The target is the ribosomal silencing factor RsfS from a Chloroflexota bacterium. Its binding site combines aromatic and aliphatic side chains from helices and strands with neighbouring loops and several acidic residues.

The target sequence is: MDSIEMAREIAEIISDKKGADIVILDTGKVSTITDYFVIATVESERQSKAVIEEIEKKLKTHRKLPMSVDGEANSGWVLLDYGDVIVHIFDPGTRDFYDLEDLWSNAPVVVRMQ

The binder is a nanobody (VHH) that starts as: QVQLVESGGGLVQAGGSLRLSCAASGSLSSFRVVGWYRQAPGKQRELVAVILPFGLLRYADSVEGRSTISSDNAKNTVYLQLSSLKPEDTAVYYCNALSPSGGRDDGEGNYWGQGTQVTVSS

Residues are numbered sequentially along each chain, not by an antibody scheme. All structures and binding effects described here are computed, and none has been measured.

In the starting model, CDR2 of the binder lies across hydrophobic target residues that include Ile33, Trp77, Leu79 and Trp104. The binder's framework residues Tyr37 and Leu47 meet target Phe97, and its CDR1 and CDR3 both reach target Asp70 and Tyr98. Each mutant is compared with the current lead, which is initially this design.

The R32K mutant, in CDR1, comes out level with the current lead in the prediction. Binder Arg32 rests against target Asp70 and Trp77, hydrogen bonds to both backbones and forms a salt bridge with Asp70. Lysine keeps everything except the bond to the Asp70 backbone, which suggests that either long, positive side chain serves. The edit is not carried forward.

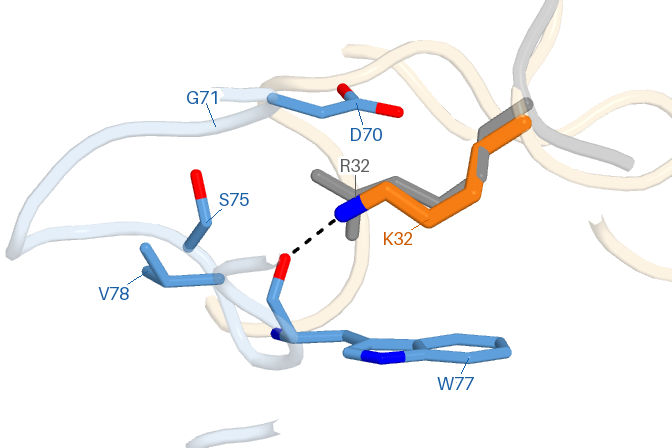
R32K is shown with the old side chain in gray, the new one in orange, and target Asp70, Gly71, Ser75, Trp77 and Val78 in blue. The close-ups each come from a single predicted structure, whose polar contacts are dashed; the text counts only contacts that most of the models share.

G102P, in CDR3, is predicted to be harmful. Binder Gly102 only grazes target Ser75, yet the mutant cannot be placed reliably on the target. So small a contact does not explain the result, although proline may restrict the backbone in a way that this loop tolerates poorly.

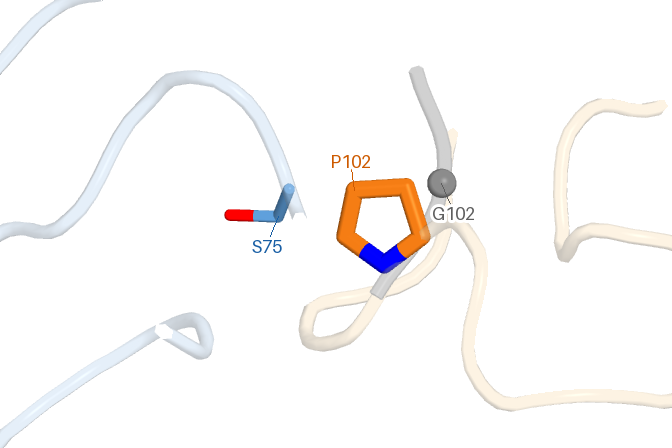
G102P is laid onto the earlier design's pose, beside target Ser75.

With L56Y, in CDR2, the mutant comes out behind in the prediction. Binder Leu56 sits against target Trp104, whereas the tyrosine version has no dependable binding geometry. A broad, rigid ring may fit beside the tryptophan less easily than an aliphatic chain.

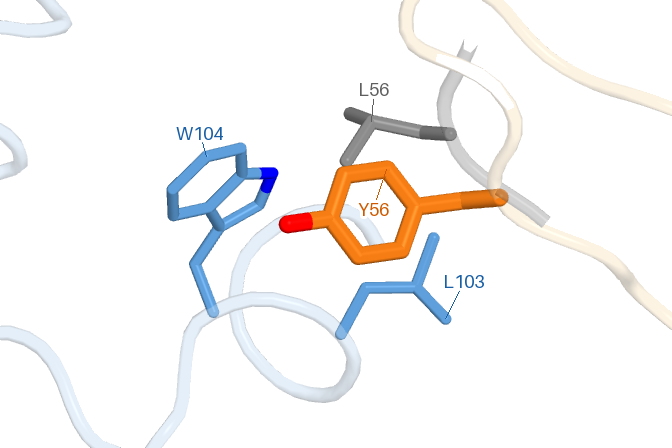
L56Y is shown with target Leu103 and Trp104.

The prediction puts P53V, also in CDR2, behind the current lead. Binder Pro53 nestles against target Trp77 and Leu79, and with valine the binder's placement becomes uncertain. Valine is hydrophobic and similar in size, so the loss may reflect the shape of the proline ring or its constraint on the backbone.

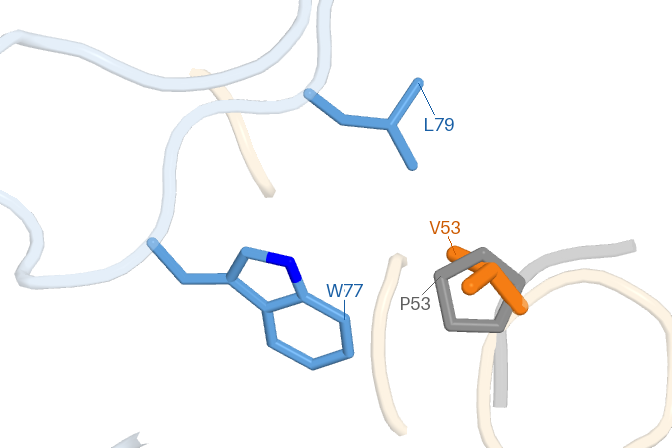
P53V is shown with target Trp77 and Leu79.

In CDR3, R104N is predicted to be harmful. Binder Arg104 lies along target Phe97 and Tyr98, whose aromatic rings suit a long side chain with a positive tip. Asparagine is shorter and neutral and plausibly cannot cover them, though the mutant's model is too uncertain to show this.

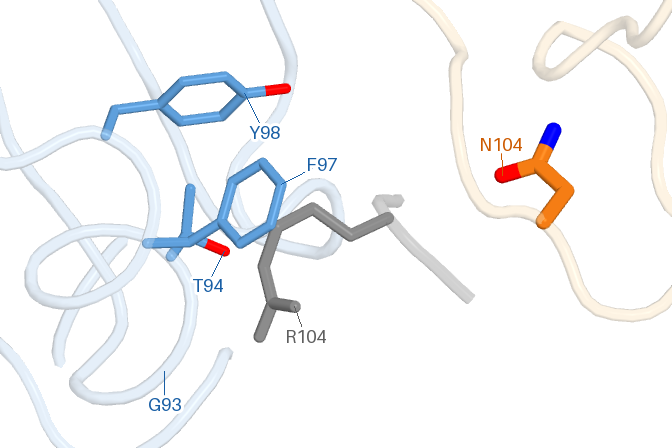
R104N is laid onto the earlier design's pose, with target Gly93, Thr94, Phe97 and Tyr98.

R104S, at the same position, comes out behind in the prediction. No trustworthy arrangement replaces the one in which arginine meets target Phe97 and Tyr98. Like asparagine, serine gives up both reach and charge, so these mutants cannot say which matters more.

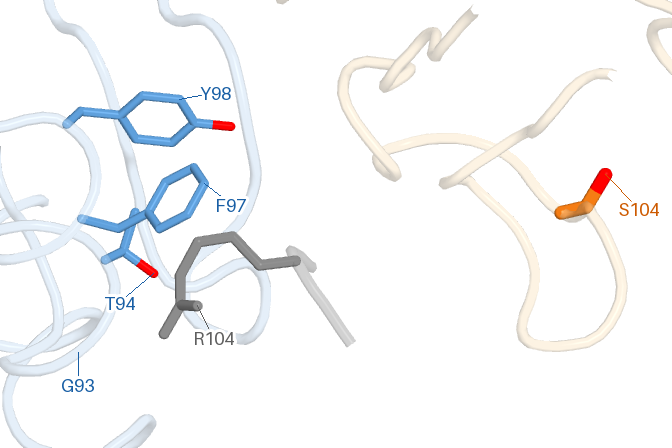
R104S is overlaid on the earlier design's pose, near target Gly93, Thr94, Phe97 and Tyr98.

The CDR2 edit P53L is predicted to be harmful. Leucine offers more hydrophobic surface than the proline that touches target Trp77 and Leu79, but the mutant has no well-defined position on the target. Together with valine, it suggests that hydrophobicity alone cannot replace proline here.

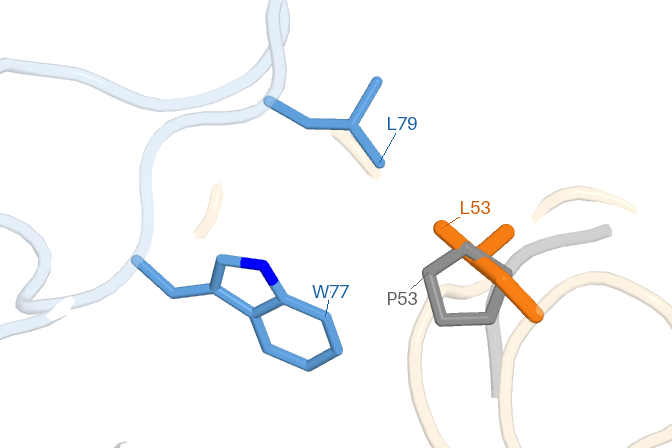
P53L appears beside target Trp77 and Leu79.

G102D, in CDR3, leaves the mutant behind in the prediction. The glycine's faint contact with target Ser75 gives way to an unreliable model of the complex. A negative charge may be unwelcome near a site bearing target Asp70 and Glu72, but the contacts do not establish this.

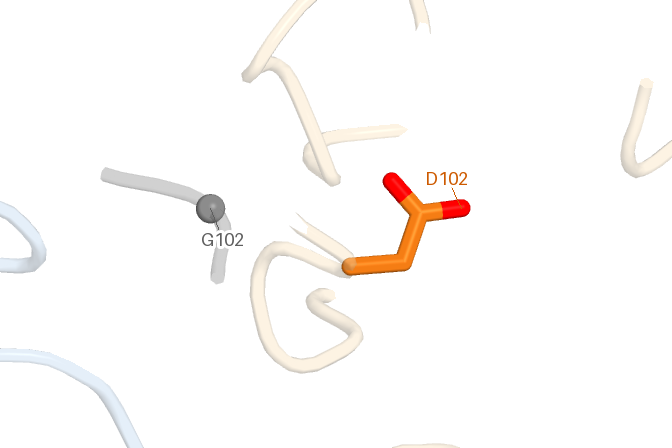
G102D is laid onto the earlier design's pose, with no target residue close enough to draw.

At the neighbouring CDR3 position, G103S is predicted to be helpful. Glycine and serine both merely brush target Ser75, so the contacts leave the gain unexplained. One possibility is that serine steadies the loop by reducing its backbone freedom. This mutant becomes the current lead.

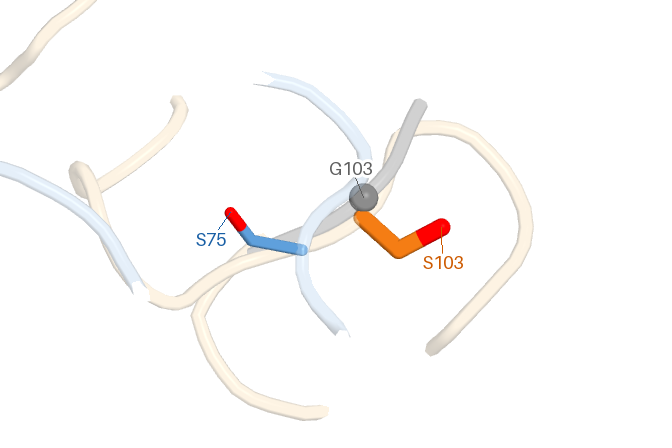
G103S is shown with target Ser75.

The R58K mutant, in CDR2, comes out far ahead in the prediction. In the current lead, binder Arg58 lies against target Tyr98 and Leu103, hydrogen bonds to the backbones of target Tyr98 and Asp99, and forms a salt bridge with target Asp102. Lysine keeps only the packing in this model, so the contacts do not account for the large gain. Its slimmer charged tip may simply fit better, a reminder that more polar contacts need not mean a better design. The edit joins G103S in the current lead.

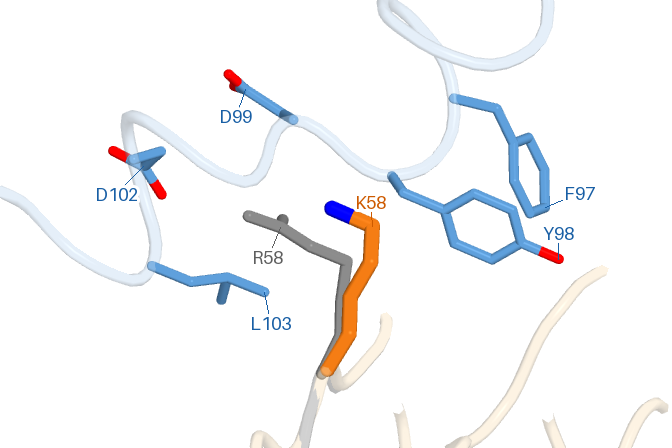
R58K is shown with target Phe97, Tyr98, Asp99, Asp102 and Leu103.

F54Y, in CDR2, is predicted to be helpful. Binder Phe54 sits among target Ile33, Phe37, Leu79 and Ile86. Tyrosine preserves these contacts and also reaches target Asp81, with which it forms a hydrogen bond. The likely benefit is that the ring still covers the hydrophobic patch while its hydroxyl finds a partner at the edge. The current lead now carries this edit too.

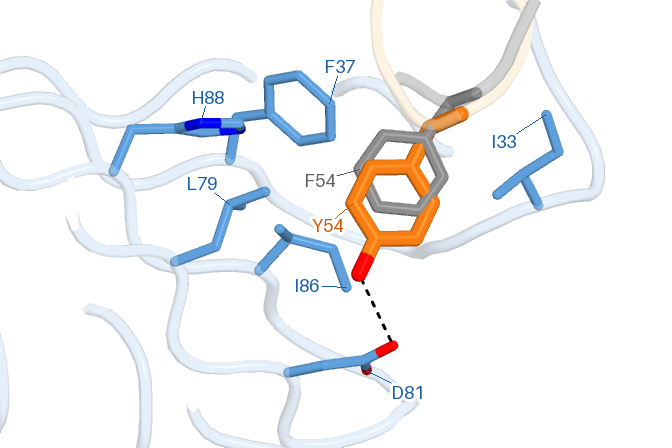
F54Y is shown among target Ile33, Phe37, Leu79, Asp81, Ile86 and His88.

In the same loop, L56K is predicted to be harmless but no improvement. Lysine retains leucine's contacts with target Leu103 and Trp104, presumably through its aliphatic stem, and adds a hydrogen bond to the Leu103 backbone. Meanwhile binder Tyr54 loses its packing and hydrogen bond with target Asp81, so gain and loss may cancel. The current lead keeps Leu56.

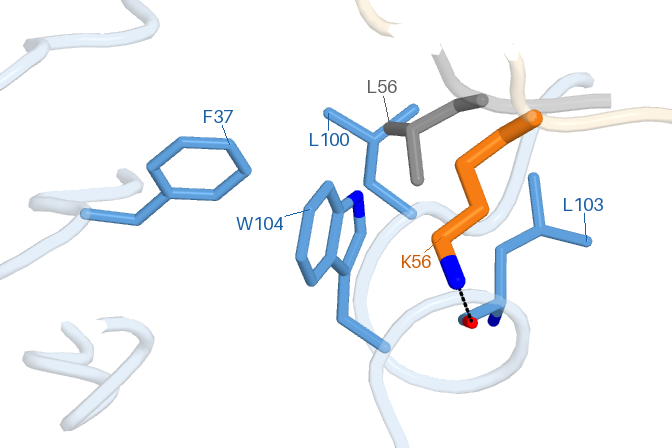
L56K appears with target Phe37, Leu100, Leu103 and Trp104.

The prediction places the CDR2 mutant L52F far behind. Binder Leu52 rests on target Tyr98, whereas phenylalanine meets target Ile33, Phe37 and His88 in a complex that is arranged differently. The larger ring probably cannot fit where leucine sits, and its new contacts appear to be a poor substitute for the original arrangement.

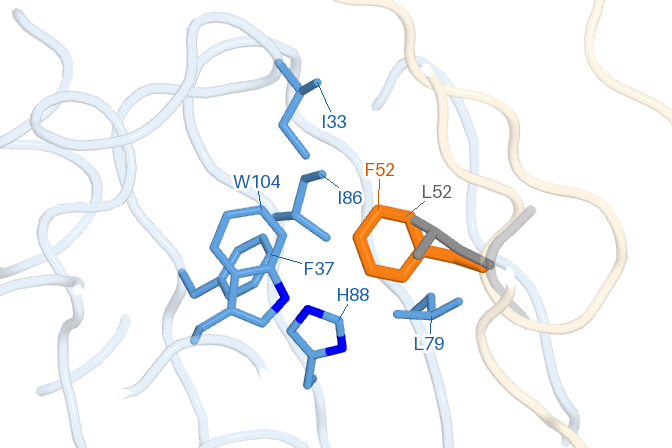
L52F is shown with the old binder laid onto the new pose, among target Ile33, Phe37, Leu79, Ile86, His88 and Trp104.

G102A, in CDR3, makes no appreciable difference in the prediction. Alanine, like glycine, scarcely reaches target Ser75, while binder Ser101 gains a contact with target Glu72. The position seems to accept a small neutral side chain, although proline and aspartate were tested in an earlier design. Glycine is retained.

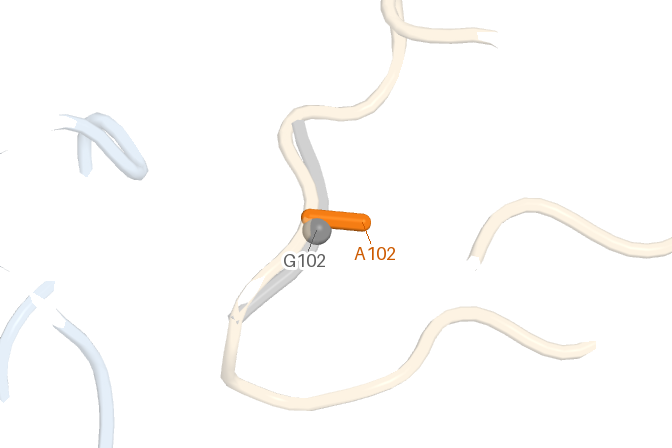
G102A is shown with no target residue near enough to draw.

K58M, in CDR2, is predicted to be very harmful. In the current lead, binder Lys58 touches target Tyr98 and Leu103 and now also hydrogen bonds to the Tyr98 backbone. With methionine the binder docks differently, and the side chain meets target Leu103 and Trp104. Methionine has similar reach but is uncharged and its side chain cannot donate a hydrogen bond, which suggests that a positive, polar tip helps to position the binder.

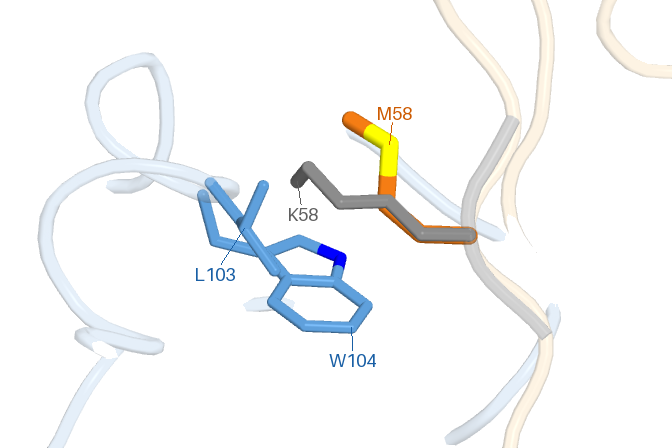
K58M is shown with the old binder laid onto the new pose, beside target Leu103 and Trp104.

The CDR3 mutant R104K comes out about even in the prediction. Binder Arg104 in the current lead covers target Phe97 and Tyr98 and hydrogen bonds to the backbone of target Gly93, while lysine lies against target Thr94 and Phe97. Set beside asparagine and serine, this implies that a long, positive side chain matters more than arginine's exact contacts. Arginine stays.

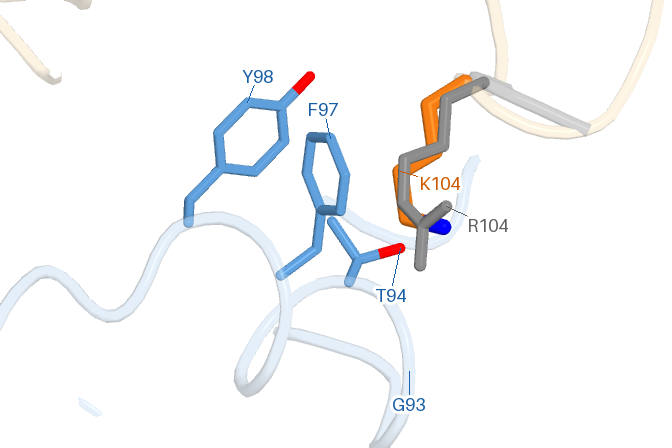
R104K is shown with target Gly93, Thr94, Phe97 and Tyr98.

The best design overall carries G103S, R58K and F54Y. It comes out far ahead of the starting design in the prediction, and its interface is modelled with confidence.

Its sequence is: QVQLVESGGGLVQAGGSLRLSCAASGSLSSFRVVGWYRQAPGKQRELVAVILPYGLLKYADSVEGRSTISSDNAKNTVYLQLSSLKPEDTAVYYCNALSPSGSRDDGEGNYWGQGTQVTVSS

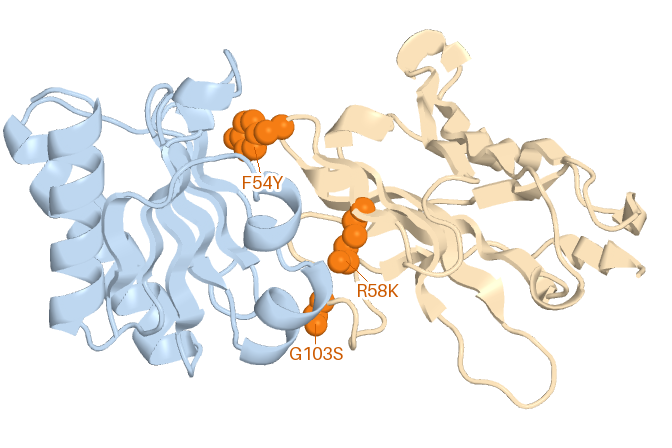
The whole final complex is shown with the target in pale blue, the binder in pale orange and the side chains that differ from the start as orange spheres.

The predictions favor a binder that covers this target's hydrophobic surface with closely fitting side chains, chiefly from CDR2. That loop does best with leucine at 52 against target Tyr98, proline at 53 against target Trp77 and Leu79, and tyrosine at 54, which combines hydrophobic packing with a hydrogen bond to target Asp81. Binder position 56 takes a flexible, non-aromatic chain beside target Trp104. At binder position 58, next to target Tyr98 and Leu103, lysine is strongly preferred to both arginine and methionine.

Around this core, the predictions accept arginine or lysine at binder position 32, by target Asp70, and at binder position 104, by target Phe97. In CDR3 they favor serine over glycine at 103 and allow glycine or alanine at 102. Binder Val33, Tyr37, Leu47 and Pro100 also contact the target but remain untested. The changes to avoid in the binder, on this computed evidence, are aromatic rings at 52 or 56, branched aliphatic replacements for Pro53, an uncharged chain at 58, proline or aspartate at 102, and short neutral side chains at 104.